Interviewer: This site on an AMP-binding enzyme C-terminal domain-containing protein from Bacillales mixes aromatic rings with charged and polar side chains. How does a minibinder cover the rings without leaving their neighbours deprived of both water and bonding partners?

The target is: MAKQDEDGYVYIVGRKKEMIITGGENVYPQEIEFWLSEHEAIEEAAVIGLPDDLWGEAVTAFIVAKGILEQDELKEYCRKKLASYKIPKHFIYLEELPKTEVGKINKKELAATGIKQLKIKS

The starting binder is: PPPSAAAEFIRRILSSPDPEEEVERYLRYLRRNYGVDVDNLEEVERYFREYGVDEETLALFREVYLRWRRRRQ

Backbone model:
Amino acid sequence: MAKQDEDGYVYIVGRKKEMIITGGENVYPQEIEFWLSEHEAIEEAAVIGLPDDLWGEAVTAFIVAKGILEQDELKEYCRKKLASYKIPKHFIYLEELPKTEVGKINKKELAATGIKQLKIKS
Amino acid sequence: PPPSAAAEFIRRILSSPDPEEEVERYLRYLRRNYGVDVDNLEEVERYFREYGVDEETLALFREVYLRWRRRRQ
């Protein structure tokens, strides 16, 4: 939930910065990212929500793999620890994750990439 | 009100069989992927607050964090 004061400053009261809402459920992307990062064949992972006609947002994972890593294997791995609604609907493989100027994962650039690759109408 | 999804995740880490080990792994992940200065408790807590983590959950995390920090010394 966000509030705005008189000088236009927006602050978030209890607001979650990069939460995903899928099928009405709240998802903390870093829970999924952390579990994915425990997989020996994953070098990096980032998770965002992308627009989806059925779910509102679809959980989408961007994966930098150390070798060949099938999507079905990743879904089964996720099922070991994640509730079904948290399991990514899409896995997008990249050679590297885009970073901001300060070295953080650039999720805005990831969203643009995902929308283009999945052909989501925007 | 129900805790945020981030708070639920943190409480699961804190409830693990070896919470100090799980906290260490998660903090290494945050440092590597999000640039969080994990040796700075204030910065870690600020990071969690941005994701809607409540003060009660932060207090629980802090106790495990401080035990983890003492073991590293």

Designer: Substitutions in the binder's three helices and loops offer clues. Every structure here is a model, and every binding effect is predicted from those models rather than measured.

Interviewer: Is the mutant with Ala5 to Trp and Leu30 to Gln predicted to strengthen or weaken binding?

Designer: Predicted to weaken it. Binder Ala5 sits against target Asn26, Val27 and Tyr28, where tryptophan may be too bulky. The mutant has no reliable placement, so the cause is uncertain.

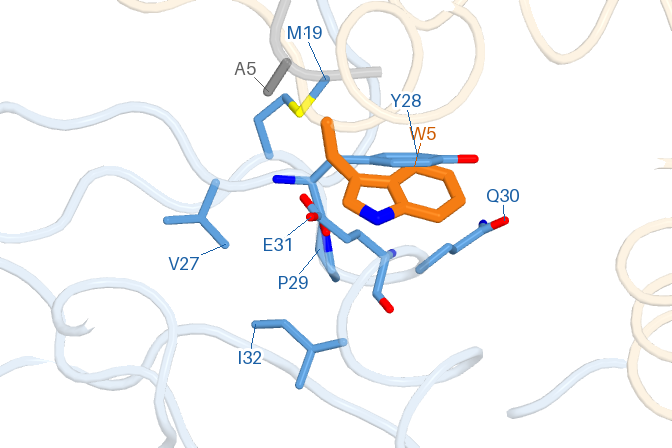
Ala5 to Trp overlaid on the starting pose, with the old side chain gray, the new one orange, and target residues including Val27 and Tyr28 blue. In every panel, a dashed line is a polar contact in that particular model; the text follows the consensus of the predictions, so the two can differ.

Interviewer: Suppose someone changes Arg25 to Lys and Tyr29 to Leu. Is that an upgrade?

Designer: Yes, a large predicted upgrade, and both enter the running best. On the second helix, Lys25 keeps the salt bridge to target Glu38. Leu29 gives up tyrosine's hydrogen bond to target Glu33 and nestles against Gln30, Glu33 and Phe34. Binder Asn33 gains hydrogen bonds to target Glu33 and the backbones of Ala45 and Ile105. Perhaps the smaller side chains let the helix settle closer.

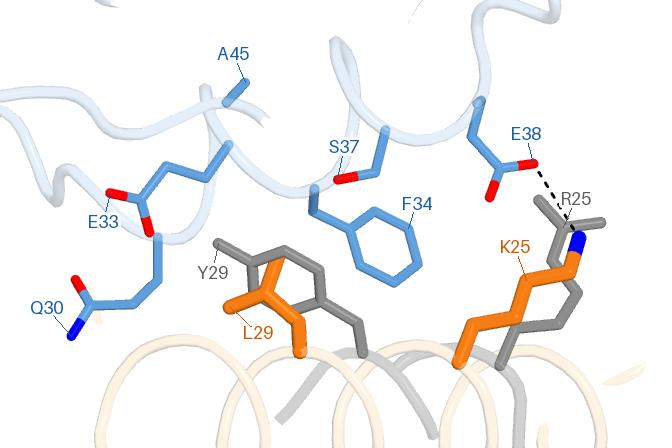
Tyr29 to Leu and Arg25 to Lys beside target Glu33, Phe34 and Glu38.

Interviewer: So if I introduce Phe9 to Tyr, Glu22 to Asn, Asn33 to Ala and Phe48 to Tyr, does binding go down?

Designer: Yes, predicted binding drops sharply, leaving no dependable pose. Alanine cannot make binder Asn33's side-chain hydrogen bonds, and an added hydroxyl may fit poorly where Phe9 meets target Tyr28, Glu31 and Phe34.

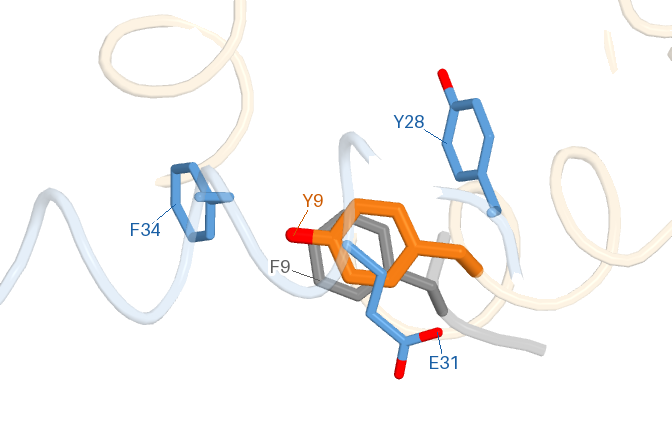
Phe9 to Tyr among target Tyr28, Glu31 and Phe34.

Interviewer: Tell me whether Asn33 to Met with Tyr51 to Val affects binding.

Designer: It doesn't appear to in the prediction, so neither is kept. Met33 retains the backbone bond to target Ile105 and replaces side-chain hydrogen bonds with packing. Val51 still touches target Tyr28 but loses the bond to Gln30, which binder Tyr26 picks up. These exchanges may cancel out.

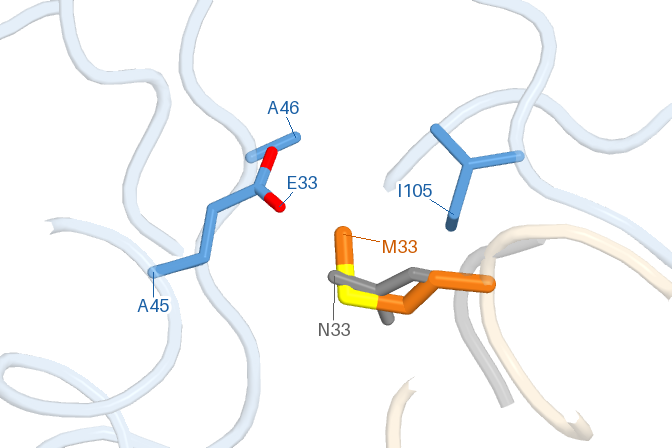
Asn33 to Met near target Glu33, Ala46 and Ile105.

Interviewer: Do Ala6 to Tyr and Phe9 to Asn strengthen or weaken binding?

Designer: They are predicted to weaken it greatly. On the first helix, Tyr6 adds contact with target Gln30, but Asn9 loses target Tyr28 and Phe34, and binder Arg12 loses its salt bridge to target Glu31. A small amide probably cannot replace a ring that spans two aromatic partners.

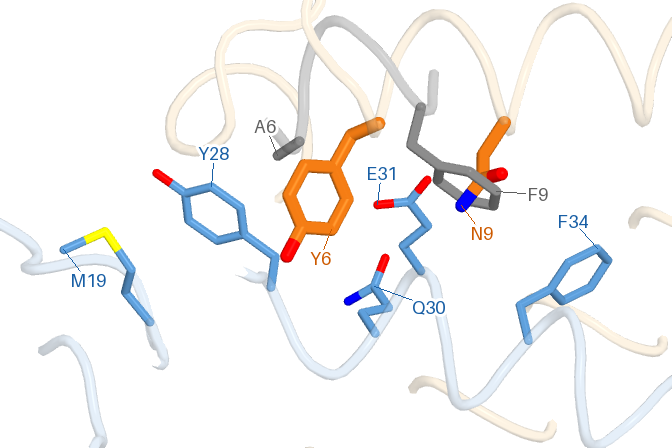
Phe9 to Asn and Ala6 to Tyr with target Tyr28, Gln30 and Phe34.

Interviewer: Would Ala5 to Val, Phe9 to His, Leu29 to Ile and Tyr51 to Gln be an upgrade?

Designer: No, a large predicted downgrade. His9 keeps phenylalanine's neighbours but is more polar. Ile29 loses target Gln30, while Gln51 bonds to the backbone of target Glu18 and leaves Met19 and Tyr28. Reduced hydrophobic cover is a plausible cause.

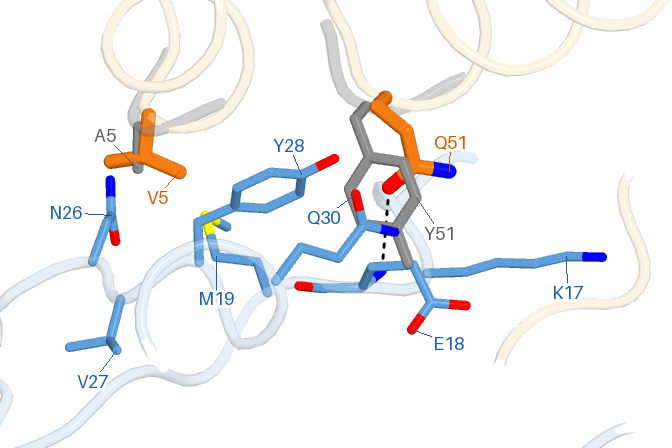
Tyr51 to Gln and Ala5 to Val near target Glu18, Met19 and Tyr28.

Interviewer: If I introduce Ala5 to Gly, Arg12 to Ser, Leu29 to Glu and Glu50 to Val, does binding fall?

Designer: Yes, steeply in the model, and the pose is uncertain. The side chains that form salt bridges with target Glu31 and Lys17 are gone. Glycine may also loosen the helix, and binder Glu29 could repel target Glu33.

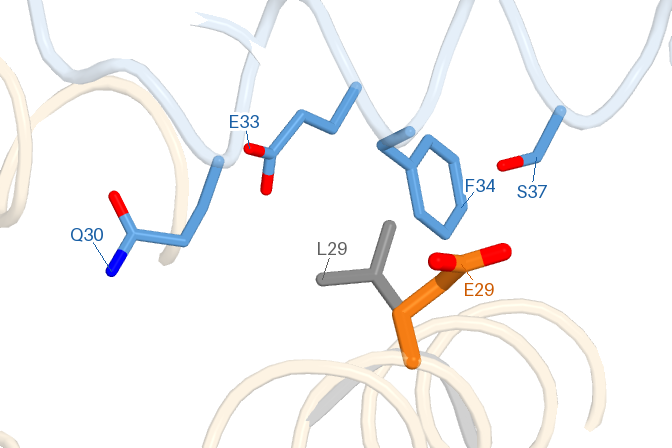
Leu29 to Glu overlaid on the earlier pose, beside target Glu33 and Phe34.

Interviewer: Tell me whether Pro3 to Leu, Ala5 to Pro, Glu22 to Met and Arg46 to Ala affect binding.

Designer: They seem to: predicted binding improves, and all four join the running best. Binder Glu22 only grazes target Phe34, whereas Met22 lies against both Phe34 and Trp35. Binder Arg12 also gains contact with target Trp35 and a bond to the Lys81 backbone. Pro5 keeps alanine's partners, and positions 3 and 46 make no lasting contact. Flexible, nonpolar methionine suits aromatic surfaces, though its contribution is not isolated.

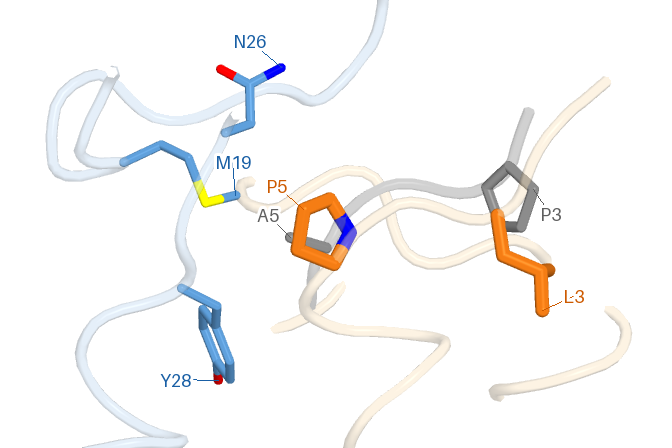
Ala5 to Pro and Pro3 to Leu, with target Met19, Asn26 and Tyr28.

Interviewer: Does Tyr26 to Gln with Tyr51 to Lys strengthen or weaken binding?

Designer: It is predicted to weaken it. Gln26 loses both packing and a hydrogen bond with target Tyr28. Lys51 makes a salt bridge to target Glu18 but gives up Met19 and Gln30. The charge pair apparently cannot compensate for the missing rings.

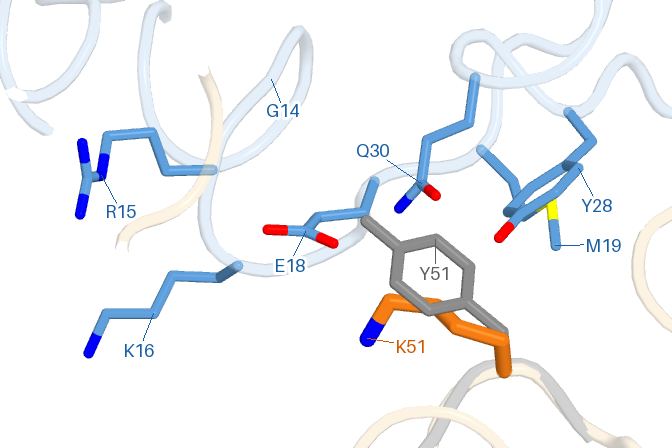
Tyr51 to Lys near target Glu18, Met19, Tyr28 and Gln30.

Interviewer: Suppose the substitutions are Pro1 to Gly, Lys25 to Arg, Leu29 to Phe and Tyr47 to His. An upgrade?

Designer: No, a predicted downgrade. The substituted positions keep most of their partners, but binder Arg32 loses its hydrogen bond to target Ser37, and binder Asn33 loses those to target Glu33 and Ala45.

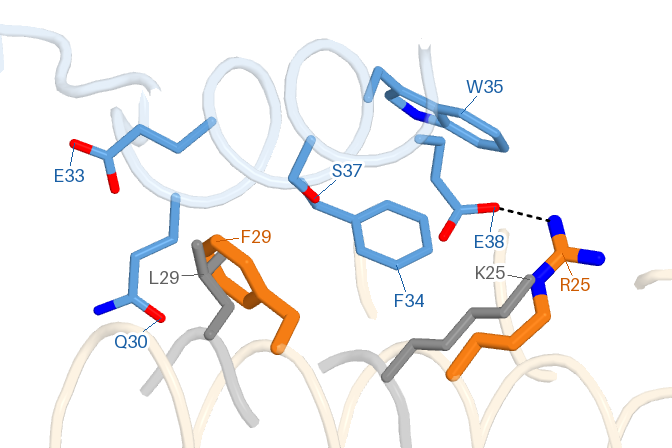
Leu29 to Phe and Lys25 to Arg beside target Glu33, Phe34 and Glu38.

Interviewer: With only Leu29 to Phe and Tyr47 to His, does binding go down?

Designer: Yes, modelled binding drops. His47 preserves the bond to target Gln30, yet binder Asn33 loses the same bonds again. They are also absent with the original Tyr29, which suggests that a ring there holds the helix away, although histidine may share the blame.

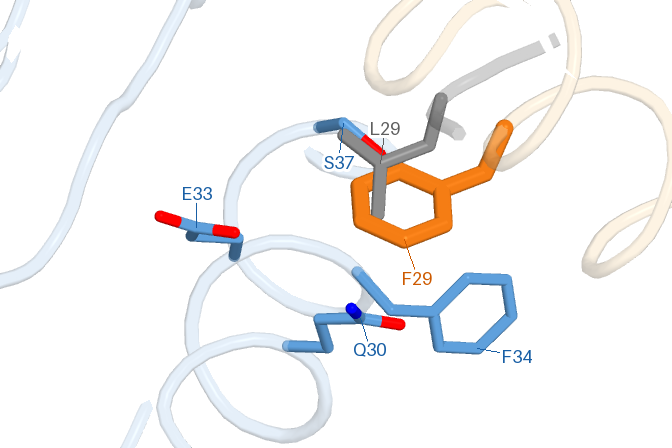
Leu29 to Phe against target Gln30, Glu33 and Phe34.

Interviewer: Do Lys25 to Tyr, Arg32 to Asn, Asn33 to Arg and Glu50 to Gln affect binding?

Designer: They seem to: computed binding weakens greatly, with no trustworthy placement. Removing the salt bridge to target Glu38 while altering the partners of target Ser37 and Glu33 may unseat the second helix.

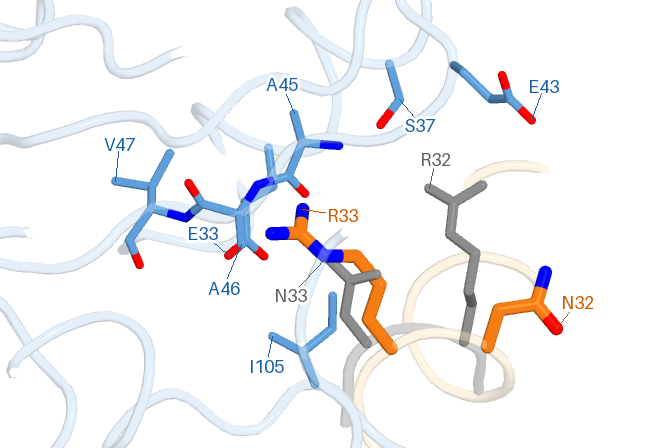
Asn33 to Arg and Arg32 to Asn overlaid on the earlier pose, near target Glu33, Ser37 and Ile105.

Interviewer: Is binding stronger or weaker with Met22 to Phe, Leu29 to Glu, Arg32 to Leu and Tyr34 to Phe?

Designer: Predicted to be far weaker, and the pose is unresolved. Binder Tyr34 loses the hydroxyl that can bond to target Glu33 and Lys107, while position 29 again brings an acid toward that glutamate. Either could contribute.

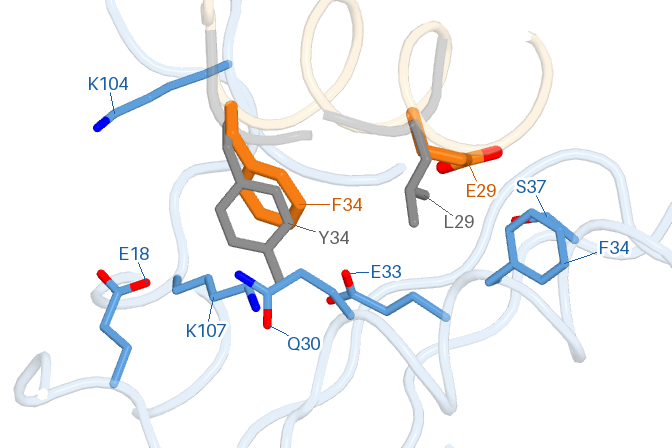
Tyr34 to Phe and Leu29 to Glu overlaid on the earlier pose, near target Glu33 and Lys107.

Interviewer: Would Phe9 to Ser, Arg32 to Ile, Arg49 to Asp and Tyr51 to Arg be an upgrade?

Designer: No, a severe predicted downgrade. Ser9 loses target Tyr28 and Phe34. Arg51 pairs with target Glu18 but abandons Met19, Tyr28 and Gln30. Binder Ile32 gains contact with target Ile105, apparently too little to offset the lost aromatic packing.

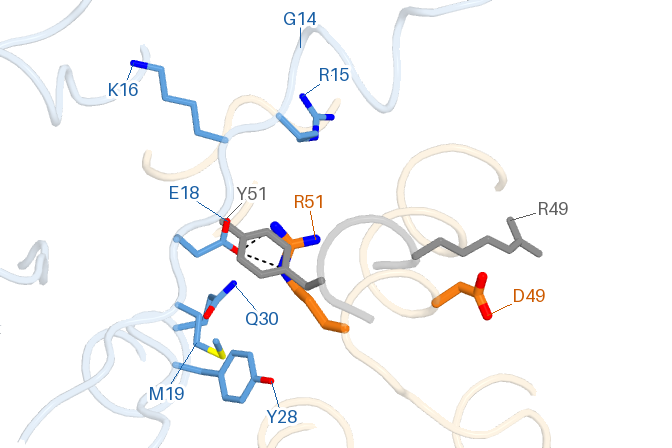
Tyr51 to Arg and Arg49 to Asp near target Arg15, Glu18 and Tyr28.

Interviewer: If I introduce Pro1 to Gly, Arg12 to Ser, Tyr26 to Phe and Glu45 to Leu, does binding go down?

Designer: No, predicted binding holds steady, and the running best stays. Phe26 loses the hydrogen bond to target Tyr28 but still rests against it and Phe34. Ser12 loses all of arginine's contacts. Both that arginine and the hydroxyl therefore look dispensable in this combination.

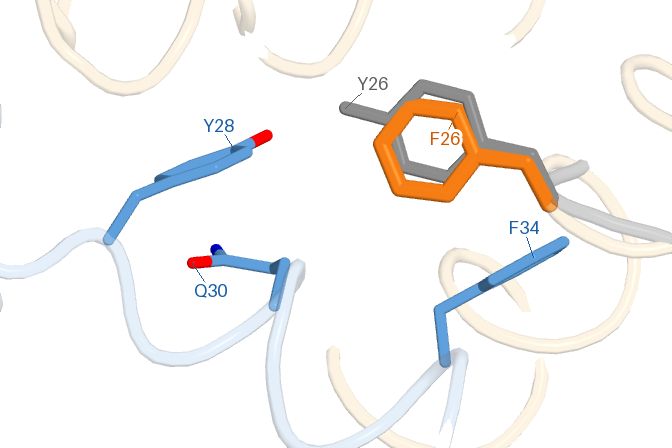
Tyr26 to Phe among target Tyr28, Gln30 and Phe34.

Interviewer: Tell me whether Tyr47 to Val with Glu50 to Phe affects binding.

Designer: It seems to: predicted binding weakens. On the third helix, Val47 reaches target Tyr9, and Phe50 meets target Val13 and Glu18. However, binder positions 47 and 51 both lose hydrogen bonds to target Gln30. The added packing and a replacement bond from binder Tyr26 seem insufficient.

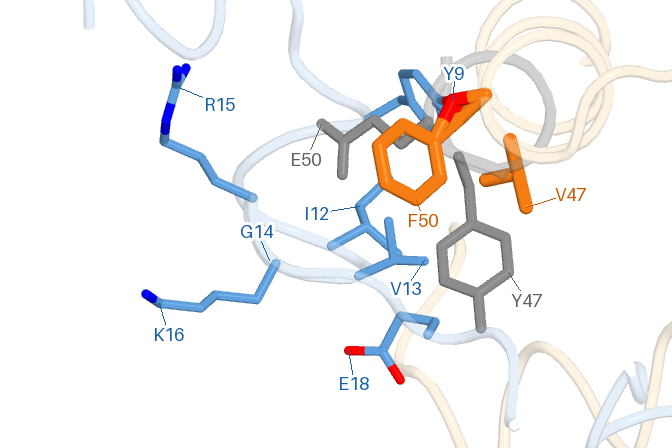
Glu50 to Phe and Tyr47 to Val near target Tyr9, Val13 and Glu18.

Interviewer: Do Arg32 to Gln, Gly35 to Glu, Tyr51 to Gln and Gly52 to Trp strengthen or weaken binding?

Designer: They are predicted to weaken it greatly. Gln51 keeps only target Glu18, Gln32 loses target Ser37, and Trp52 loses the backbone bond to target Gly14. Glu35 adds packing against target Val102 and Lys104, but replacing glycines may strain the loops.

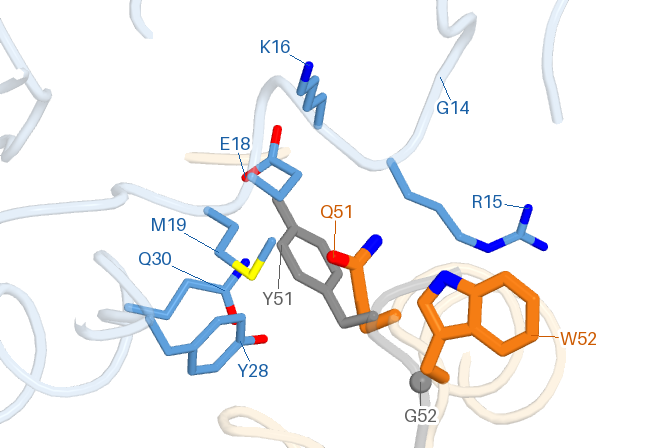
Tyr51 to Gln and Gly52 to Trp near target Gly14, Glu18 and Tyr28.

Interviewer: Suppose someone changes Phe9 to Arg and Lys25 to Leu. Is that an upgrade?

Designer: No, a large predicted downgrade, without a convincing pose. Arginine probably suits the space between target Tyr28 and Phe34 poorly, despite nearby Glu31, and leucine cannot form the salt bridge to target Glu38.

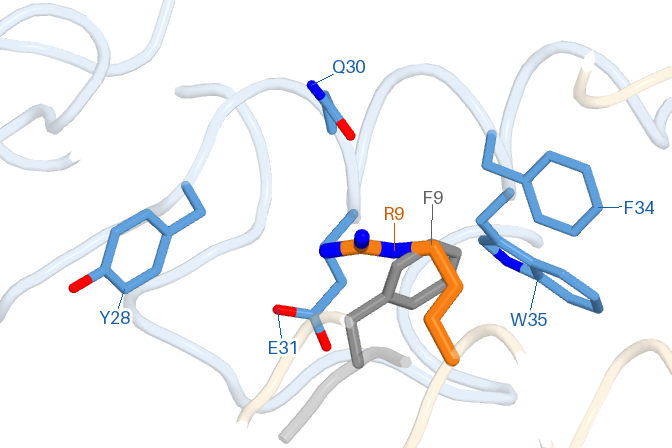
Phe9 to Arg among target Tyr28, Glu31 and Phe34.

Interviewer: Which design is best overall?

Designer: The one carrying Pro3 to Leu, Ala5 to Pro, Glu22 to Met, Arg25 to Lys, Tyr29 to Leu and Arg46 to Ala. Its interface is confidently modelled, and its predicted binding is far better than the starting binder's.

Its sequence is: PPLSPAAEFIRRILSSPDPEEMVEKYLRLLRRNYGVDVDNLEEVEAYFREYGVDEETLALFREVYLRWRRRRQ

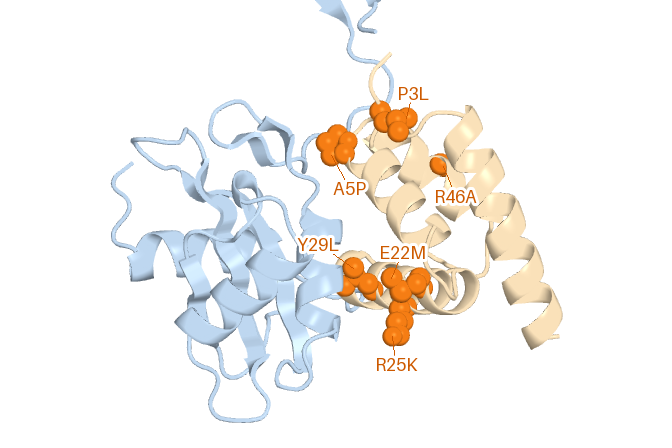
The final complex, with the target pale blue, the binder pale orange and the changed side chains as orange spheres.

Interviewer: What does this target want from a binder?

Designer: The predictions favor nonpolar cover over target Tyr28, Phe34 and Trp35. In the binder, that means phenylalanine at 9, methionine at 22, an aromatic ring at 26 and leucine at 29. Around that patch they favor polar partners: Lys25 for target Glu38, Tyr34 for target Glu33 and Lys107, and Tyr47 and Tyr51 for target Gln30. Binder Asn33 and Gly52 add backbone bonds to target Ile105 and Gly14. There is some latitude, since the binder tolerates Met33 together with Val51, and Ser12 alongside Phe26.

They disfavor polar replacements at binder position 9, rings or acids at 29, and charged residues or glutamine at 51. Every mutant combines substitutions, so these individual preferences remain inferences.